Biochemist: The target is a thiamine-binding protein domain-containing protein, and the binder is an antibody Fv.

Target sequence: MPIAELTVVPLGTKETSLSKYVADCHQILKEQDKVEYQLTPMGTVLEGDLEDIFAITQKMHEVPFENGALRVTTSLKIDDRRDKKGSMKQKLDSVESKLK

Starting design: VH: QVQLLESGGKLVKPGGSLRLSCAASGFTFSDYNMIWIRQAPGKGLEWISYIHPFGDFKIYADSLMGRFTISRDNAKNSLYLQMNSLRTEDTAVYYCARADSYIDDEVGFAYLITHWGQGTLVTVSS VL: DIVMTQSPLSLPVTPGEPASISCRSSQSLRKLRGIDQLEWYLQKPGQSPQLLIYLASRRASGVPDRFSGSGSGTDFTLKISRVEAEDAGVYYCMQIVNLLPTFGGGTKVEIK

Predicted complex (target, then binder):
């Protein structure tokens, strides 16, 4: 099942307005059950079908505009493996290589 | 090789201000989340602030009560911490650190503090 | 905030003997995929902290296999099968489950 890291960043806003954006985005996630999620300081982790991930991303991208932002940068990183199980060693080696 | 070098720590009186810098090298700085972590003398580690690569998204520990500002200059590969209204409780070694993230369909995700600077000592005393 | 509680606060160990450090969280650290978001860090004397263990049980690159992590949910353990002089320092657990990561108070391992 696909997993993604989503970050929605309103640009040119005051820091206090960021907490409202985070709260509104979290409310969208709480009110649906198609995508599992976890809020982290470095982004929102999403797990679900690819179509549902894109749909929730679009909704979350709109939240800052609804709160008065005029520019939003959104990044979505998706990992979606369909070829085969990787070895546990191979996956650990991949994580470790990114730590260097 | 990844290197992080903090500077600017010194003795400051209560109520004063101080700006810390962290020079980064050996990686594409603009791709990475950066954090400040502090350690009071003889005490444990405290995560205090985080900044996203885009620079406009920042998180602070509540204990800072709005007195500190994290920022970055991606063109200069530099991370900053502006500290205002300093208190004796802010006396600590301040570490600059790089946060790495990883997602994987089978393992899930991990956020790791993979590289730490040597730290810079801030002393707040009369 | 998730409170991380470590025990013992200080652990004197004879070289070659095992050591065990406990970390307990005020809330479950088990999230997506049933995976626990817990890390262990070592700060050797006069040095910056270094990552030892992530996802409760996975060793970081270059960490000797005498270090192992275990546990789930709220109760976690770091074990050193045979302590060496270079293992002296303060060990910290850390959660990264929510918006504000928090560290445990630390366990000082001393070599006797």

What is the site like?

Structural biologist: It spans strands and neighboring loops and helices, mixing nonpolar residues such as V9, P41 and M42 with charged ones such as E5, E47 and R81. Binder residues carry HC or LC, for heavy or light chain, numbered sequentially along each; unprefixed residues are the target's. All structures and outcomes here are model predictions, untested by experiment.

Biochemist: The first trial combines HC F54→Q, HC D100→P, HC I103→V and LC R59→F. HC F54 touches V9 and T73, and HC I103 lies against I3, A4 and K77 through D79; the others lack steady contacts. Is this variant a weaker or stronger partner?

Structural biologist: Weaker, the prediction suggests. No reliable pose emerges, so contacts cannot explain why.

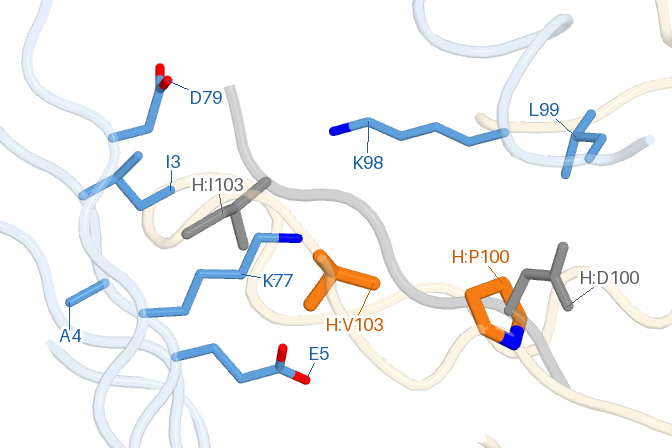
HC I103→V and HC D100→P overlaid on the earlier pose near I3, K77 and D79, with old side chains gray, new ones orange and target residues blue. Each close-up shows one of several predicted models, with close polar atoms joined by dashes; only those that persist from model to model count as bonds in the text.

Biochemist: Next come HC D100→P, HC D105→M, HC F109→L and LC Y54→I. Of these, HC D105 meets D79 and R81, and HC F109 meets Q38, T40 and V45. Do the swaps damage the interface?

Structural biologist: Yes, predicted binding suffers, and the placement is uncertain. Both trials introduce a proline that could constrain CDR-H3, but neither isolates it.

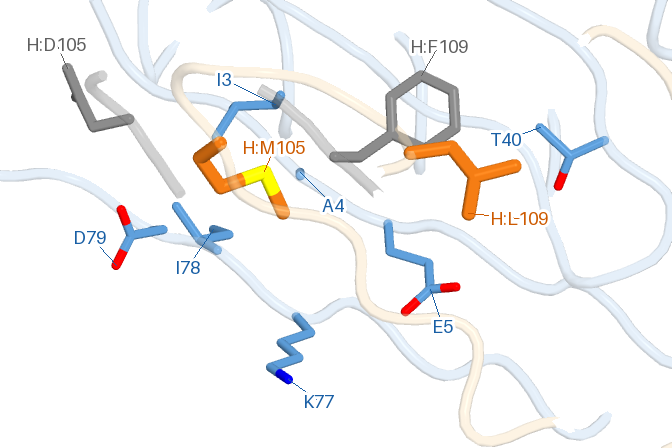
HC D105→M and HC F109→L overlaid on the earlier pose near I3, T40 and D79.

Biochemist: HC N33 touches M42, while HC E106 grazes R81 and K84. Is binding preserved, improved or reduced following HC N33→L and HC E106→D?

Structural biologist: Improved, in the model, making this the running best. HC L33 covers P41 and M42, and HC D106 forms salt bridges with R81 and K84. Either the nonpolar match or the charge pairing could be responsible.

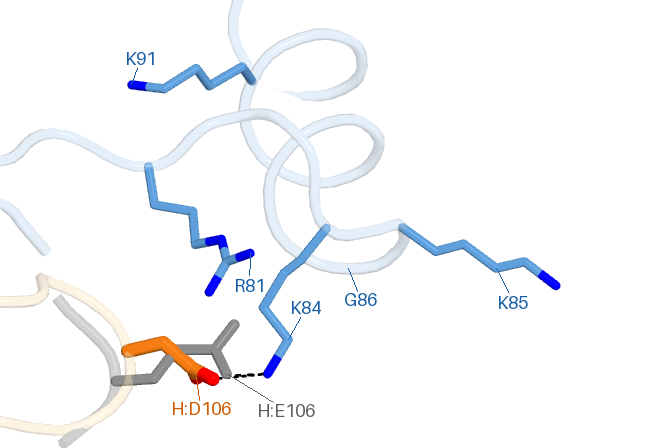
HC E106→D beside R81 and K84.

Biochemist: HC L33 now rests on P41 and M42, and LC I96 on P41. Is binding worse or better with HC L33→E and LC I96→Y?

Structural biologist: Worse, as computed. The pose shifts and both positions lose P41, although LC Y96 makes a backbone hydrogen bond with Q38. A carboxylate may be poorly suited beside nonpolar M42.

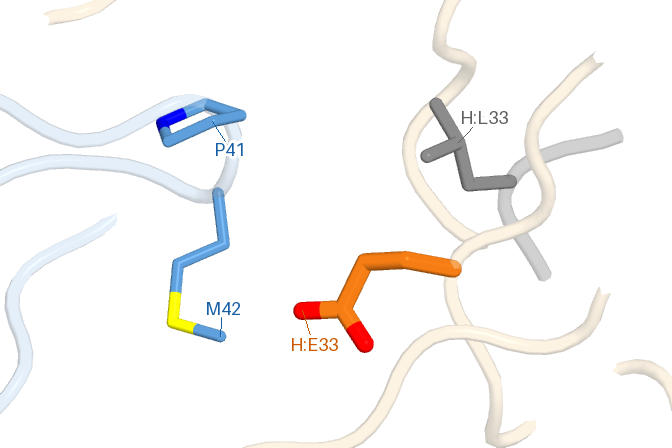
HC L33→E beside P41 and M42.

Biochemist: Consider HC Y50→A, HC D105→G, HC G108→Q and LC L99→W. Beforehand, HC Y50 touches P41, HC D105 meets M1 and D79 through R81, HC G108 grazes I3, and LC L99 covers L39 through P41. Weaker or stronger?

Structural biologist: Much weaker, by prediction, with no dependable pose. Removing bulk in some places while adding it elsewhere may spoil the fit.

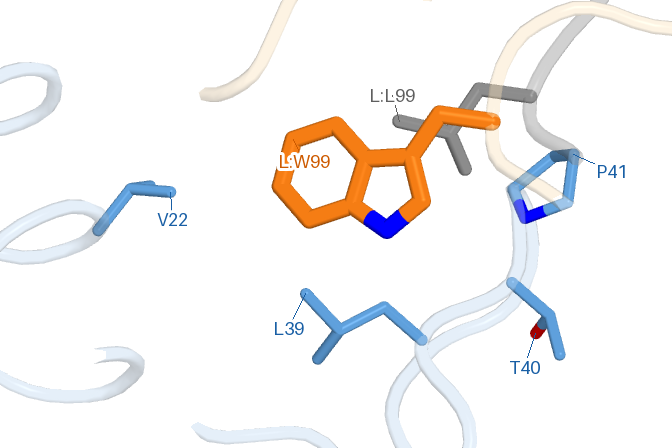
LC L99→W near L39, T40 and P41.

Biochemist: HC L33 contacts P41 and M42, and HC S101 hydrogen-bonds to E5. Can you tell me whether HC L33→M with HC S101→K harms the interface?

Structural biologist: Yes, binding is expected to suffer. Methionine keeps those contacts and lysine forms a salt bridge with E5, but HC I103 loses D79 and HC F109 loses I3. The longer side chain may disturb its loop neighbors.

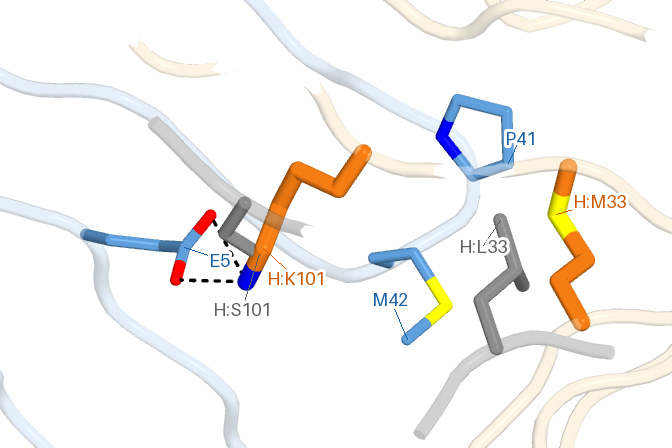
HC L33→M and HC S101→K near E5, P41 and M42.

Biochemist: LC R33 pairs with E47 and hydrogen-bonds to M1's backbone. Is binding preserved, improved or reduced by LC R33→N together with HC L33→G, at the P41 and M42 patch?

Structural biologist: Greatly reduced in the prediction, which settles on no pose. Asparagine cannot form that salt bridge and glycine has no side chain to pack; either loss could matter.

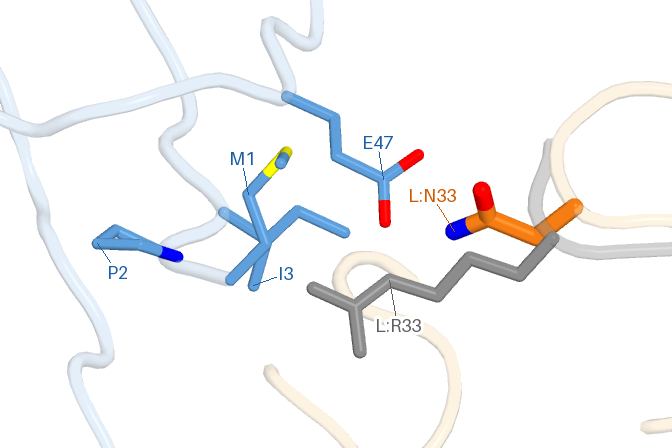
LC R33→N overlaid on the earlier pose near M1 and E47.

Biochemist: HC Y50 touches P41, and LC L99 touches L39 through P41. Worse or better with HC Y50→F and LC L99→I?

Structural biologist: Neither; predicted binding is about unchanged, so the running best stays. Phenylalanine keeps P41, suggesting the hydroxyl is dispensable, while isoleucine trades P41 for L18 and Y21.

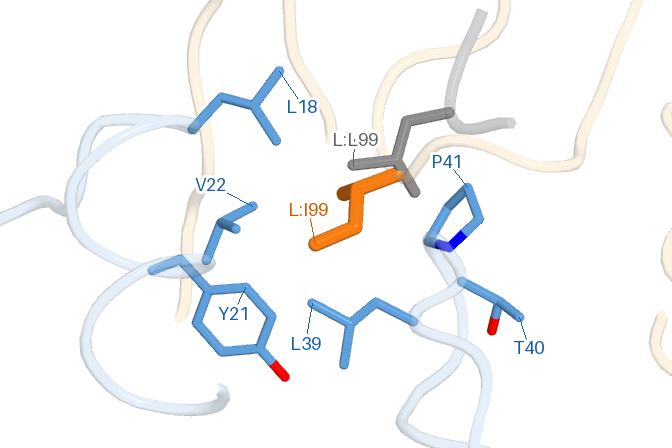
LC L99→I near L18, Y21, L39 and T40.

Biochemist: HC D105 meets M1 and D79 through R81. HC Y111 hydrogen-bonds to E5 and T40 and covers P41 and M42. Do HC D105→L and HC Y111→T make a weaker or stronger partner?

Structural biologist: Apparently neither, in the model, and they are not kept. Leucine retains the backbone bond to D79 and reaches P2 and I3; threonine keeps only P41. Relieving repulsion near D80 might offset the lost hydrogen bonds.

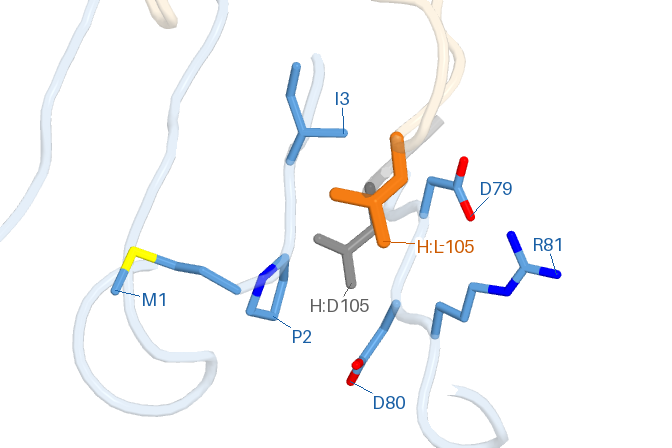
HC D105→L near P2, I3, D79 and R81.

Biochemist: Next are HC Y111→H, at that same spot by E5, T40 and M42, and LC K31→G, where lysine touches Q38. Do they damage the interface?

Structural biologist: No, predicted binding benefits, and this becomes the running best. Histidine keeps the E5 bond and packs against T40 and M42. Glycine scarcely reaches Q38, but LC L32 gains a backbone bond there, perhaps because the loop can settle differently. The credit cannot be divided.

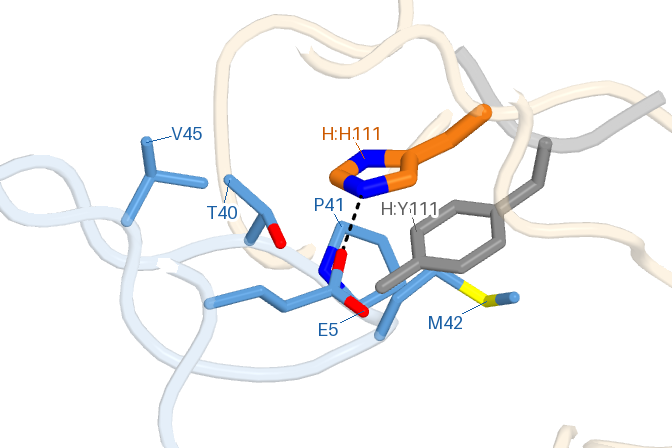
HC Y111→H near E5, T40 and M42.

Biochemist: HC D56 touches V9, HC F57 touches L18 and V22, HC D100 grazes M42, and LC N98 grazes L39 through P41. Is binding preserved, improved or reduced following HC D56→I, HC F57→L, HC D100→V and LC N98→S?

Structural biologist: Improved, as modelled, and all are carried forward. The pose shifts: HC I56 contacts V9 and bonds backbone to backbone with T16, while HC L57 meets L18 and Y21. The other two remain marginal. Replacing acids near nonpolar surface plausibly helps, though no swap is isolated.

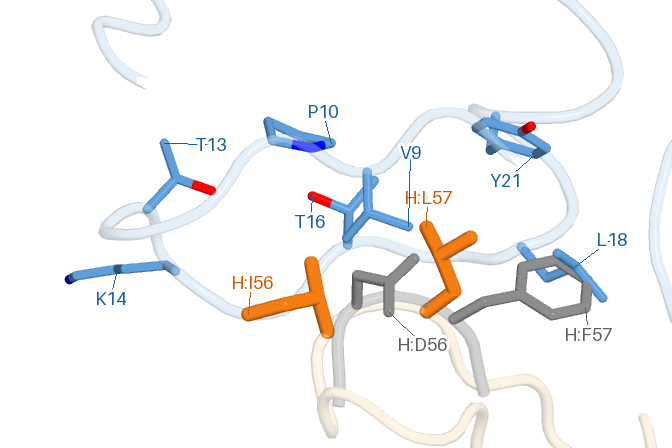
HC D56→I and HC F57→L near V9, T16, L18 and Y21.

Biochemist: HC F109 now lies against I3, A4, E5 and K77. HC G55 brushes E15, HC D106 brushes R81, K84 and M88, and LC A60 has no steady partner. Worse or better with HC G55→V, HC D106→N, HC F109→W and LC A60→G?

Structural biologist: Far worse, by prediction. The pose moves, tryptophan meets only I3 and V45, and HC I56 loses V9. The larger ring may fit poorly, though the lost charge or glycine could also contribute.

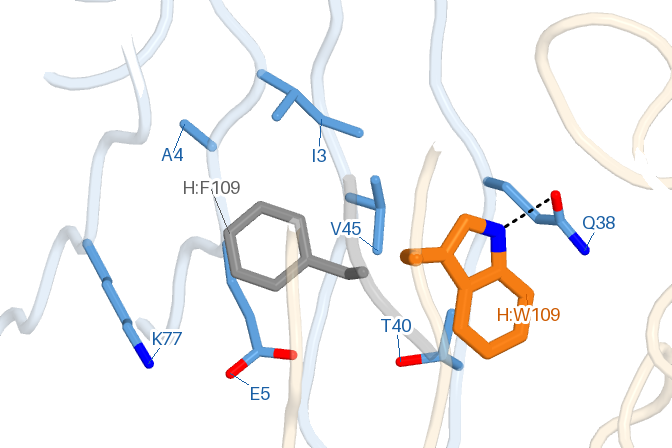
HC F109→W near I3, E5, V45 and K77.

Biochemist: HC S101 bonds to E5, and LC L99 now touches V22 and T40. Is the HC S101→R, LC L99→E variant weaker or stronger?

Structural biologist: Weaker, it appears from the model. Arginine pairs with E5 but approaches positive K77, which may cancel the benefit. Glutamate touches only L39, giving up the nonpolar V22 contact.

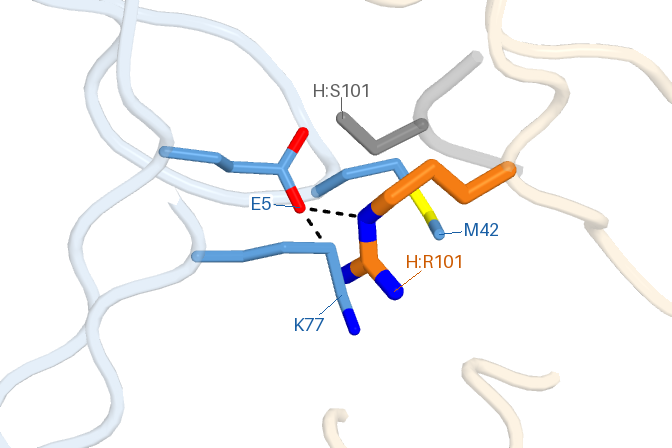
HC S101→R near E5, M42 and K77.

Biochemist: What about HC S101→R, again replacing the E5 hydrogen bond, with LC I96→A, where isoleucine grazes P41? Does that hurt?

Structural biologist: Yes, predicted binding suffers badly. Arginine again sits between E5 and K77, alanine just brushes Q38, and the shifted pose costs HC H52 its bond to P41. Evidently a salt bridge to E5 guarantees no gain.

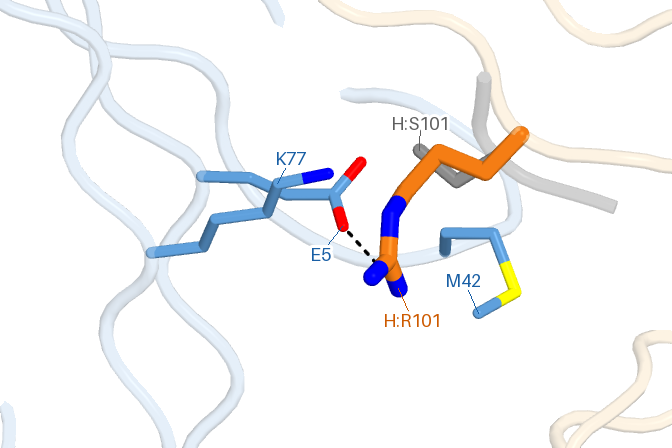
HC S101→R beside E5 and K77.

Biochemist: HC S101 bonds to E5, HC I103 touches D79, HC G108 grazes I3, and LC I35 touches M88. Is binding preserved, improved or reduced after HC S101→P, HC I103→F, HC G108→F and LC I35→M?

Structural biologist: Sharply reduced, computationally, with no trustworthy placement. Proline lacks serine's hydroxyl, and the added rings may crowd CDR-H3, but that is conjecture.

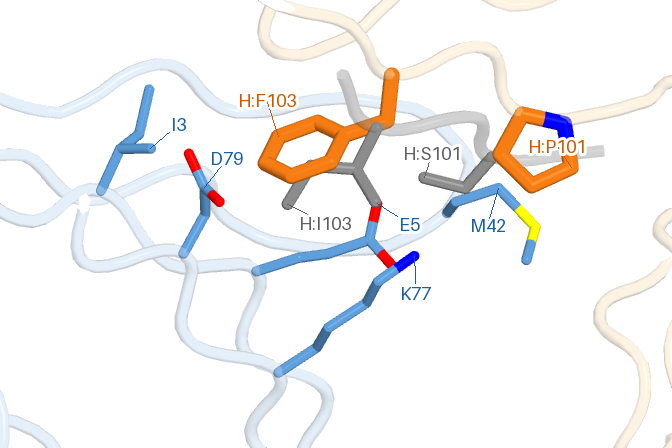
HC I103→F and HC S101→P near I3, E5 and D79.

Biochemist: HC F54 covers V9, L11 and T73; LC A60 makes no steady contact. Worse or better with HC F54→D and LC A60→F?

Structural biologist: Neither; the prediction barely changes, and the running best stands. Aspartate keeps only V9, but HC I56 gains packing on T16 and HC L57 on V9, possibly compensating.

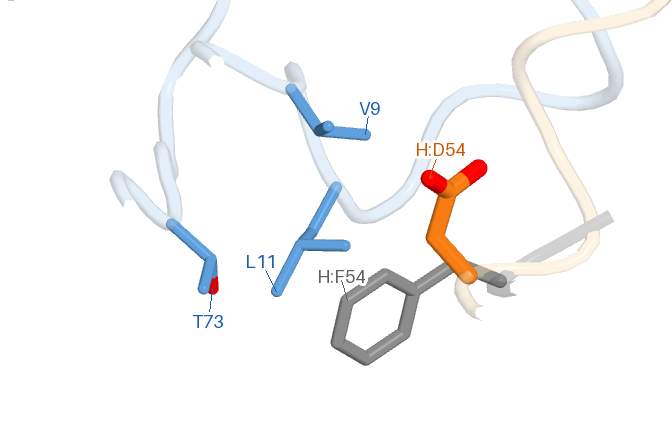
HC F54→D near V9, L11 and T73.

Biochemist: Now HC F54→D, at that V9 patch, joins HC Y102→F, HC F109→I and LC L99→P. HC Y102 grazes L92, HC F109 spans I3 through E5 and K77, and LC L99 meets V22 and T40. Weaker or stronger?

Structural biologist: Weaker, the model indicates. Aspartate keeps V9, HC F102 has no steady partner, isoleucine retains only E5, and proline touches just L39. Since HC F54→D was tolerated before, lost packing at HC 109 or LC 99 seems the likelier cause.

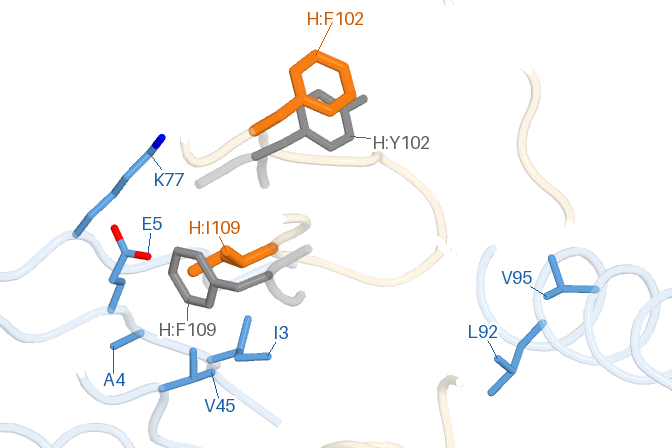
HC F109→I and HC Y102→F near I3, E5, K77 and L92.

Biochemist: HC H52 bonds to P41's backbone and touches M42, while LC S98 grazes P41. Do HC H52→F and LC S98→W damage the interface?

Structural biologist: Yes, predicted binding falls steeply, and no convincing pose remains. Phenylalanine cannot donate that hydrogen bond, and tryptophan may be too bulky beside P41.

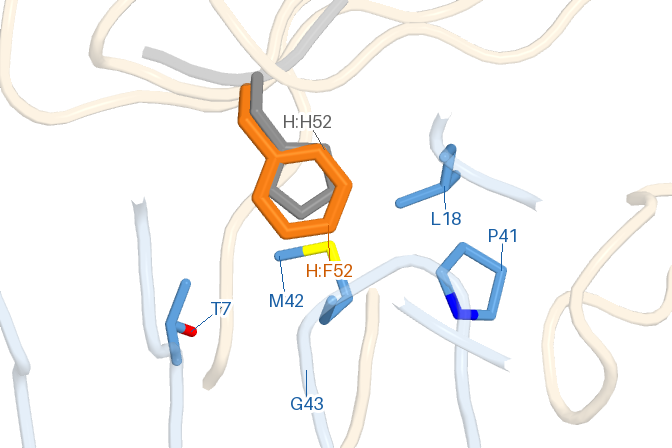
HC H52→F near P41 and M42.

Biochemist: Which design is best overall?

Structural biologist: The one carrying HC N33→L, HC D56→I, HC F57→L, HC D100→V, HC E106→D, HC Y111→H, LC K31→G and LC N98→S. Its predicted binding is far better than the start's, with moderate confidence in the interface.

Final design: VH: QVQLLESGGKLVKPGGSLRLSCAASGFTFSDYLMIWIRQAPGKGLEWISYIHPFGILKIYADSLMGRFTISRDNAKNSLYLQMNSLRTEDTAVYYCARAVSYIDDDVGFAHLITHWGQGTLVTVSS VL: DIVMTQSPLSLPVTPGEPASISCRSSQSLRGLRGIDQLEWYLQKPGQSPQLLIYLASRRASGVPDRFSGSGSGTDFTLKISRVEAEDAGVYYCMQIVSLLPTFGGGTKVEIK

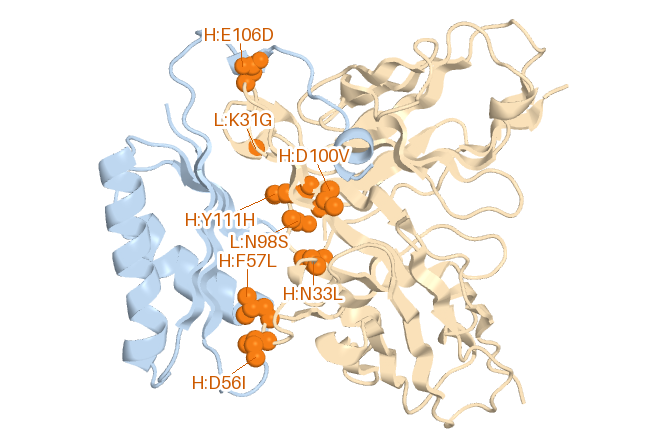
The final complex, target pale blue and binder pale orange, with changed side chains as orange spheres.

Biochemist: So what does this target want?

Structural biologist: The predictions favor nonpolar packing with well-placed polar partners, though every trial combines swaps, so individual preferences are inferences. Around P41 and M42, they favor leucine at HC 33, an aromatic at HC 50 and hydrogen-bonding histidine at HC 52. Aliphatic side chains suit HC 56 and HC 57 against V9, L18 and Y21, and LC 99 near V22 and T40, while HC F109 covers the I3 strand. E5 is served by HC S101 and HC H111, E47 by LC R33, E15 by HC K58, and R81 by HC D105.

The predictions argue against long positive side chains at HC 101, charge or glycine at HC 33, and prolines or extra bulk in CDR-H3. Every variant replacing HC F109 or introducing tryptophan also fares worse in the model.